# Interface mutations in a nanobody against a Myxococcia CBS domain-containing protein

The target was a CBS domain-containing protein from Myxococcia.

Target sequence: MGEVKVRDIMSTTLVTLDRVESVDLAEKAMTYGRIRHLPVVEGERLVGLVTHRDILRAQVSSLVALSPEERTEIKTSVPVREIMRREVRTVTPDTPVLEAARVLKENKYGCLPVVEGDKLVGIITEADFIDLVINALEREQA

Starting nanobody, numbered sequentially along the chain: DVQLQASGGGSVQAGGSLRLSCVASQNISRFLLVGWYRQVPGSQRERVALIAGDDTELAGSVEGRFTISRDNAKNSIYLQMNNLKPEDSAVYYCRALYRTFYWGQGTQVTVSS

Backbone model:
């Protein structure tokens, strides 16, 4: 546990969107990929984060007075950079897991993008920590 | 990495048909989204067709004339284009979302009146 680093538990198989991609595409990626947190990039550089809550909030506050057809047209024309969160807490691959866990506990979005400089290299979520606990407990039962 | 190889473009008279194919270098069953985009010089690339799960979506301008499909066994994504019009002339790109976005090379479609 003391030598476990973010890189040991992070997901490097992750779906990202470029900041110019549409909100409609983000919503589809989350739905079909069962993804709750979608990093937004410019090239390899992390520039933001979109959550399912962000999309729902945009739909409630911005689209309520519109017909279904108008909502679809707007979502296909609005880039994710217009709704993404720009201030994102991150960690590095070398961050100790205990430190990352404290940061995640304080972070209301349930995930931490993992960066080297500005370059996105992974993501960790609450589920990754749950898996760590499950694996540790199963090892004790063996 | 994923490589996408598009083919099937060419010249055709208005009213004709073309079938675009896009072959992926790996198993497309893992792709979250697959689709076709097109670009006319001086314009932004526009989405023409998209498959997400069991759902297909077509741009309004091509609805009823184009059909998108995928064949996971052949790692291929298709765009069947019927009743082609001169305004369909463009460079067509296949696209997939897996770990990030991947673009195929463009294939030119030219529809003469």

All structures and binding changes were predicted computationally, and none was confirmed by measurement.

## 1. Variant A52V/R99N

Predicted binding after A52V and R99N was much stronger. In binder CDR2, the larger V52 kept alanine's contact with target Y32 and also reached K28. In CDR3, R99 had rested against target T13, whereas N99 formed a backbone-to-backbone hydrogen bond with target T16. Binder framework residue R47 also gained contact with target L25. Either added packing or backbone pairing could have contributed, and the variant became the current lead.

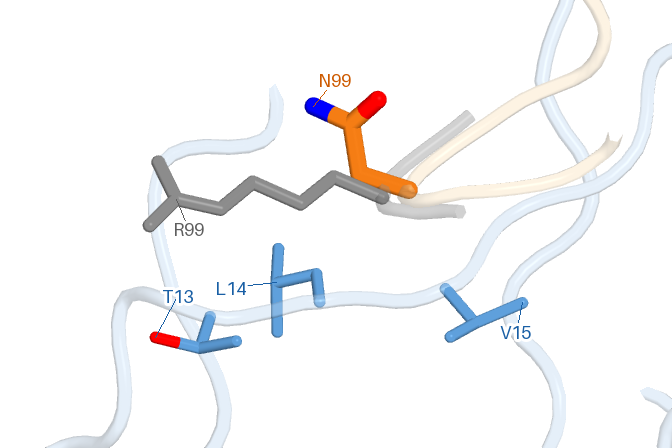
R99N near target T13, L14 and V15, with the old side chain gray, the new one orange and target residues blue. Each close-up shows one of several predicted models, with close polar atoms joined by dashes; some don't hold up in repeat predictions, and the text doesn't count them.

## 2. Variant L97R

Following L97R, the complex showed greatly impaired predicted binding. L97 in binder CDR3 had packed against target V15 and A29, and the variant could not be placed reliably. This nonpolar patch probably could not accommodate a long, charged side chain.

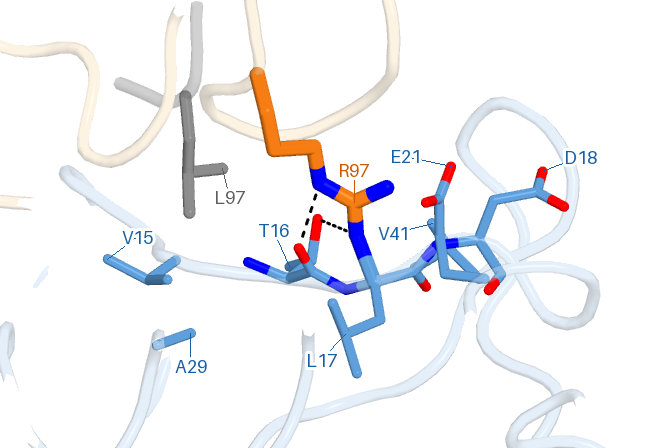
L97R near target V15, L17, E21 and A29.

## 3. Variant L32M/N99L/F101K

L32M, N99L and F101K were notable for sharply weakening predicted binding. In the current lead, CDR1 residue L32 touched target V15 and G33, N99 paired with target T16, and CDR3 residue F101 covered target L17, E21 and L25. No dependable complex emerged. Lysine may have suited the two target leucines poorly, but its effect was not isolated.

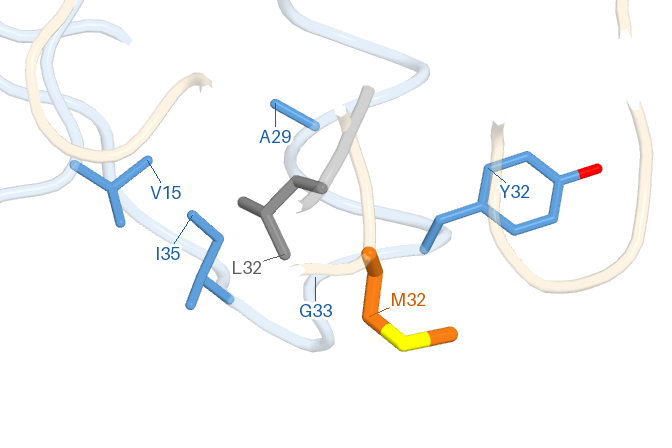
L32M near target V15, Y32 and G33.

## 4. Variant L32R/L50I/E57D

The L32R/L50I/E57D variant was predicted to be a much poorer binder, and its placement was uncertain. Arginine put a charge where binder L32 had met target V15 and G33. The CDR2 mutations altered two partners of target K28: L50, which had packed against it, and E57, which had formed a salt bridge. The shorter aspartate may have fallen short of the lysine.

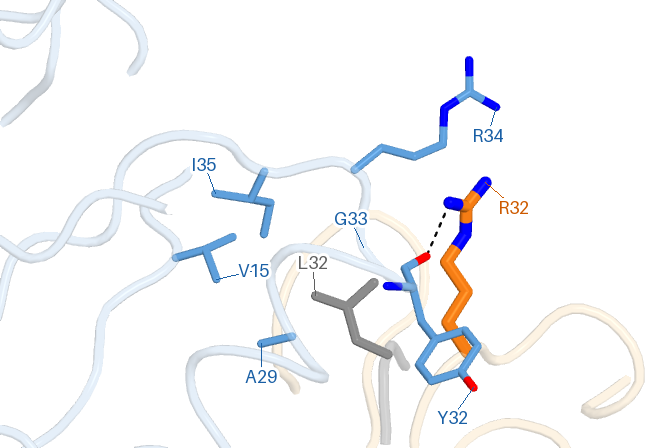
L32R near target V15, G33 and R34.

## 5. Variant L32S/L33S/L97Y

Against L32S, L33S and L97Y, the current lead remained by far the better predicted binder. Binder L32 and L97 had shared target V15, while L33 had only grazed target L25 and K28. The variant had no reliable binding mode. The serines plausibly removed useful nonpolar surface, and tyrosine may have crowded target V15 and A29.

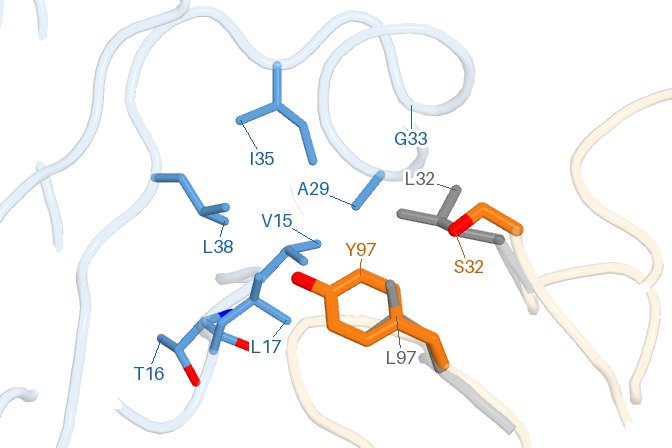
L97Y and L32S, laid onto the current lead's pose, near target V15, A29 and G33.

## 6. Variant G53A/D55N/F101R

Predicted binding after G53A, D55N and F101R was much weaker, and the new contacts could not be assigned. In binder CDR2, G53 had scarcely reached target Y32, and D55 had lacked a consistent partner in the current lead. Losing the binder F101 ring from target L17, E21 and L25 was therefore a likely, though unproven, cause.

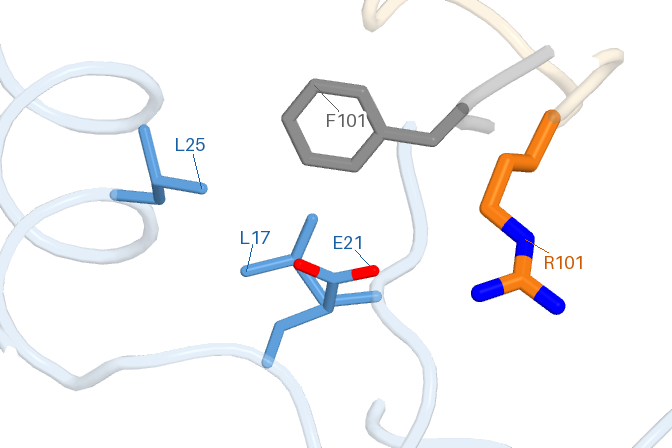
F101R, laid onto the current lead's pose, near target L17, E21 and L25.

## 7. Variant L33Y/G53N/D55E

Following L33Y, G53N and D55E, modelled binding fell steeply, leaving no trustworthy arrangement of the chains. Binder L33 had lightly touched target L25 and K28, G53 had brushed target Y32, and D55 had made no steady contact. All three residues grew, so crowding was possible, but these sparse contacts did not explain the loss.

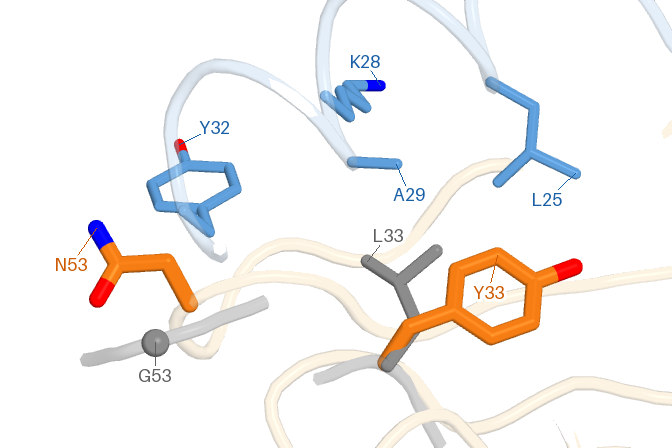
L33Y and G53N near target L25, K28, A29 and Y32.

## 8. Variant L32Y/L33R

L32Y and L33R were of interest because they severely impaired predicted binding. The variant's position on the target was unresolved. Tyrosine may have been too bulky for binder L32's place beside target V15 and G33, and arginine at binder position 33 may have been repelled by target K28.

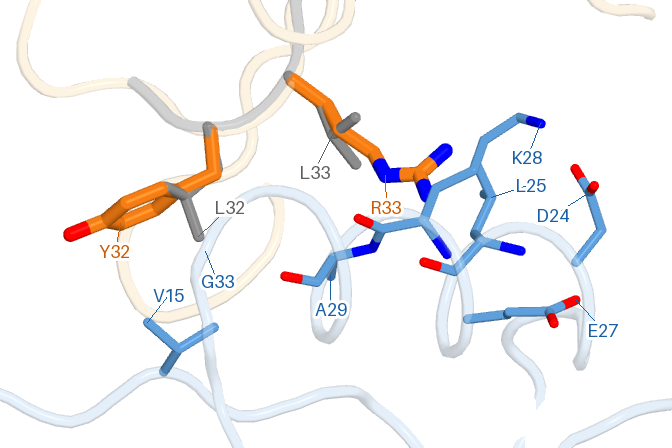
L32Y and L33R, laid onto the current lead's pose, near target V15, L25, K28 and G33.

## 9. Variant D55S/F101I

For D55S with F101I, the computed verdict was a poorer binder. Binder position 55 had no regular partner before or after. I101 kept target L17 but lost phenylalanine's contacts with E21 and L25, suggesting that it was too small to span the patch. Binder L33 gained packing against target L25, while L32 lost target G33 and R47 lost target L25.

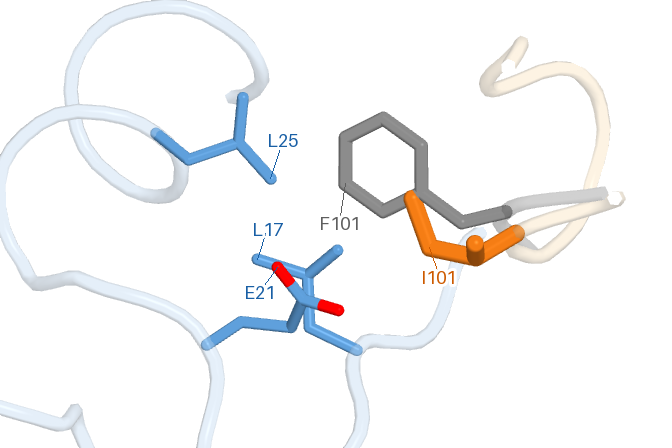
F101I near target L17, E21 and L25.

## 10. Variant G53A/L97V

Adopting G53A and L97V would have given a far weaker predicted binder than the current lead. No convincing complex was obtained. Valine may have been too short to reach target V15 and A29 as binder L97 had. However, replacing the flexible binder G53 near target Y32 could also have mattered.

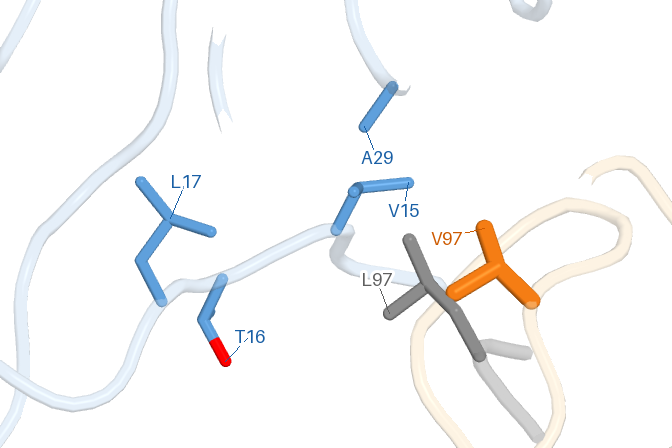
L97V near target V15, L17 and A29.

## 11. Variant N99V

Predicted binding after N99V was much weaker, with no well-defined pose. Binder N99 had bonded to target T16 through backbone atoms that valine also has, so that contact alone did not explain the result. The β-branched valine may have disfavored the loop conformation needed for pairing.

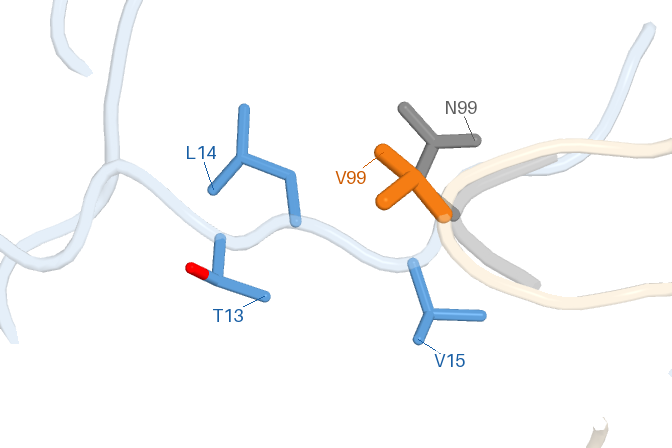
N99V near target T13, L14 and V15.

## 12. Variant L33I

Following L33I, the complex showed improved predicted binding. Binder L33 had only skimmed target L25 and K28, whereas I33 packed against target A29. Because size and hydrophobicity were conserved, the gain probably reflected a better fit of isoleucine's branching to the target helix. The variant became the current lead.

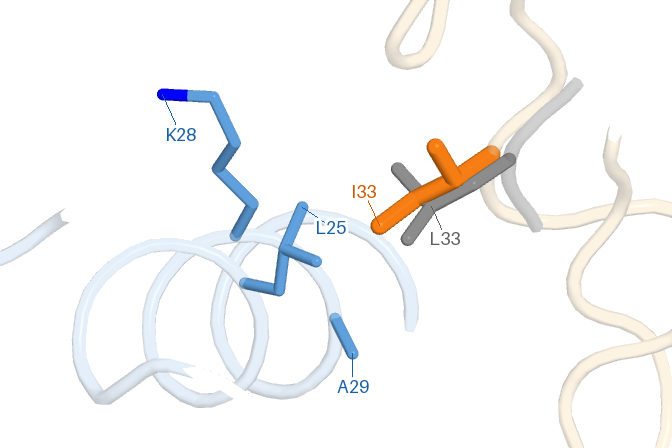
L33I near target L25, K28 and A29.

## 13. Variant L50F/N99M/F101L

L50F, N99M and F101L merited attention for greatly reducing predicted binding. They replaced the binder residues that had packed against target K28, paired with target T16 and covered target L17, E21 and L25, respectively. The variant could not be positioned with confidence. Hydrophobicity alone appeared insufficient, although no single mutation could be blamed.

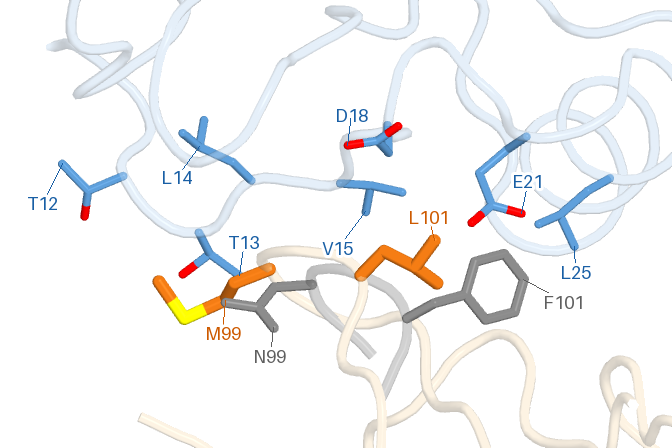
N99M and F101L near target T13, V15, E21 and L25.

## 14. Variant I28V/L32I/V52A

The I28V/L32I/V52A variant was predicted to be a better binder and became the current lead. Binder I32 kept leucine's contacts with target V15, Y32 and G33 and added A29. Binder A52 touched target K28 and Y32 just as valine had, suggesting that the extra bulk was dispensable. Binder position 28 made no stable contact in either form.

Elsewhere, binder I33 gained target K28, and D55 recovered a hydrogen bond to target Y32 present in the starting design. Closer CDR1 packing was a plausible explanation, but the mutations were not tested separately.

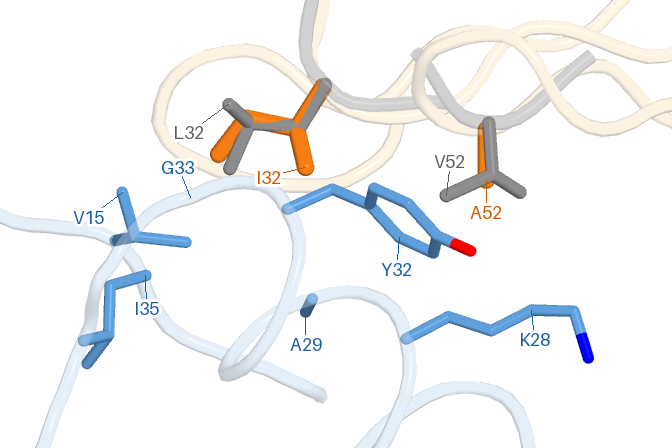
L32I and V52A near target V15, K28, A29 and Y32.

## 15. Variant I32P/Y98L

Had I32P and Y98L been adopted, predicted binding would have fallen below that of the current lead. Binder P32 kept target Y32 and G33 but lost V15 and A29, and L98 lost tyrosine's marginal contact with target V15. Binder L97 also lost target L17, and R47 left target L25 and the like-charged K28. New contacts from binder N99, T100 and F101 to target T13, L14 and V15, respectively, apparently did not compensate.

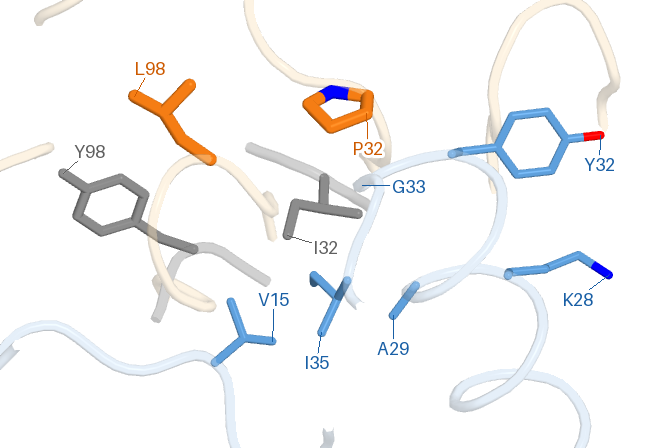
I32P and Y98L near target V15, A29, Y32 and G33.

## 16. Variant G53R/R95S

Predicted binding after G53R and R95S was much weaker. Unlike glycine, binder R53 packed against target Y32 and hydrogen-bonded to its backbone, but it lay near the like-charged target R34. Binder S95 lost arginine's salt bridge with target E21. Although binder T100 gained a hydrogen bond to the target T16 backbone, I32 and I33 lost target A29, and R47 lost target L25. Poorer electrostatics and looser packing probably outweighed the new bonds.

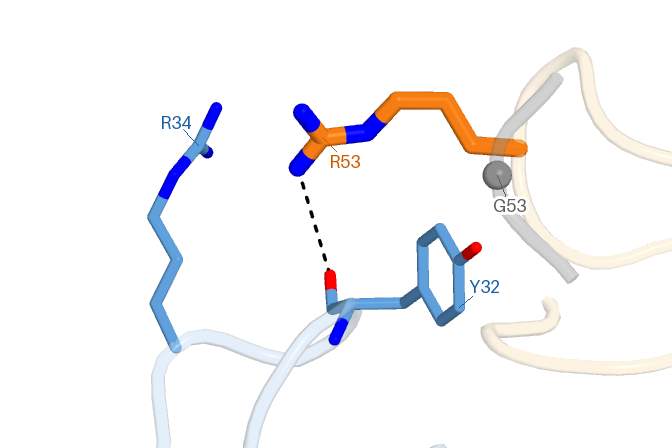
G53R near target Y32 and R34.

## Final design and target preferences

Variant 14 was the best overall, carrying I28V, L32I, L33I and R99N, with position 52 restored to alanine. Its interface was confidently modelled, and its predicted binding far exceeded that of the starting nanobody.

Final sequence: DVQLQASGGGSVQAGGSLRLSCVASQNVSRFIIVGWYRQVPGSQRERVALIAGDDTELAGSVEGRFTISRDNAKNSIYLQMNNLKPEDSAVYYCRALYNTFYWGQGTQVTVSS

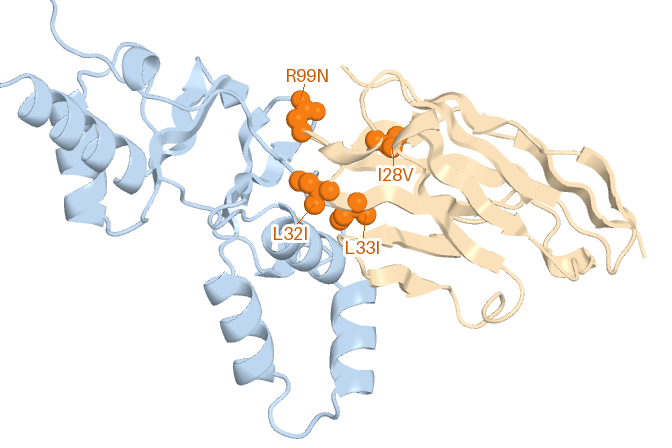
The final complex, with the target pale blue, the binder pale orange and side chains differing from the start as orange spheres.

The predictions favored closely fitted nonpolar side chains: binder I32, I33 and L97 around target V15 and A29, and the F101 ring across target L17, E21 and L25. They also favored asparagine at binder position 99, whose backbone paired with target T16. Around this core, binder L50 and A52 packed against target K28, and D55 hydrogen-bonded to target Y32. Binder R47, E57 and R95 formed salt bridges with target D24, K28 and E21, respectively, although none was tested alone.

The predictions most clearly disfavored arginine at binder position 97 and valine at 99. Evidence from combined mutations also argued against charged, small polar or aromatic residues at 32 and 33, proline at 32, and replacement of G53, R95 or F101.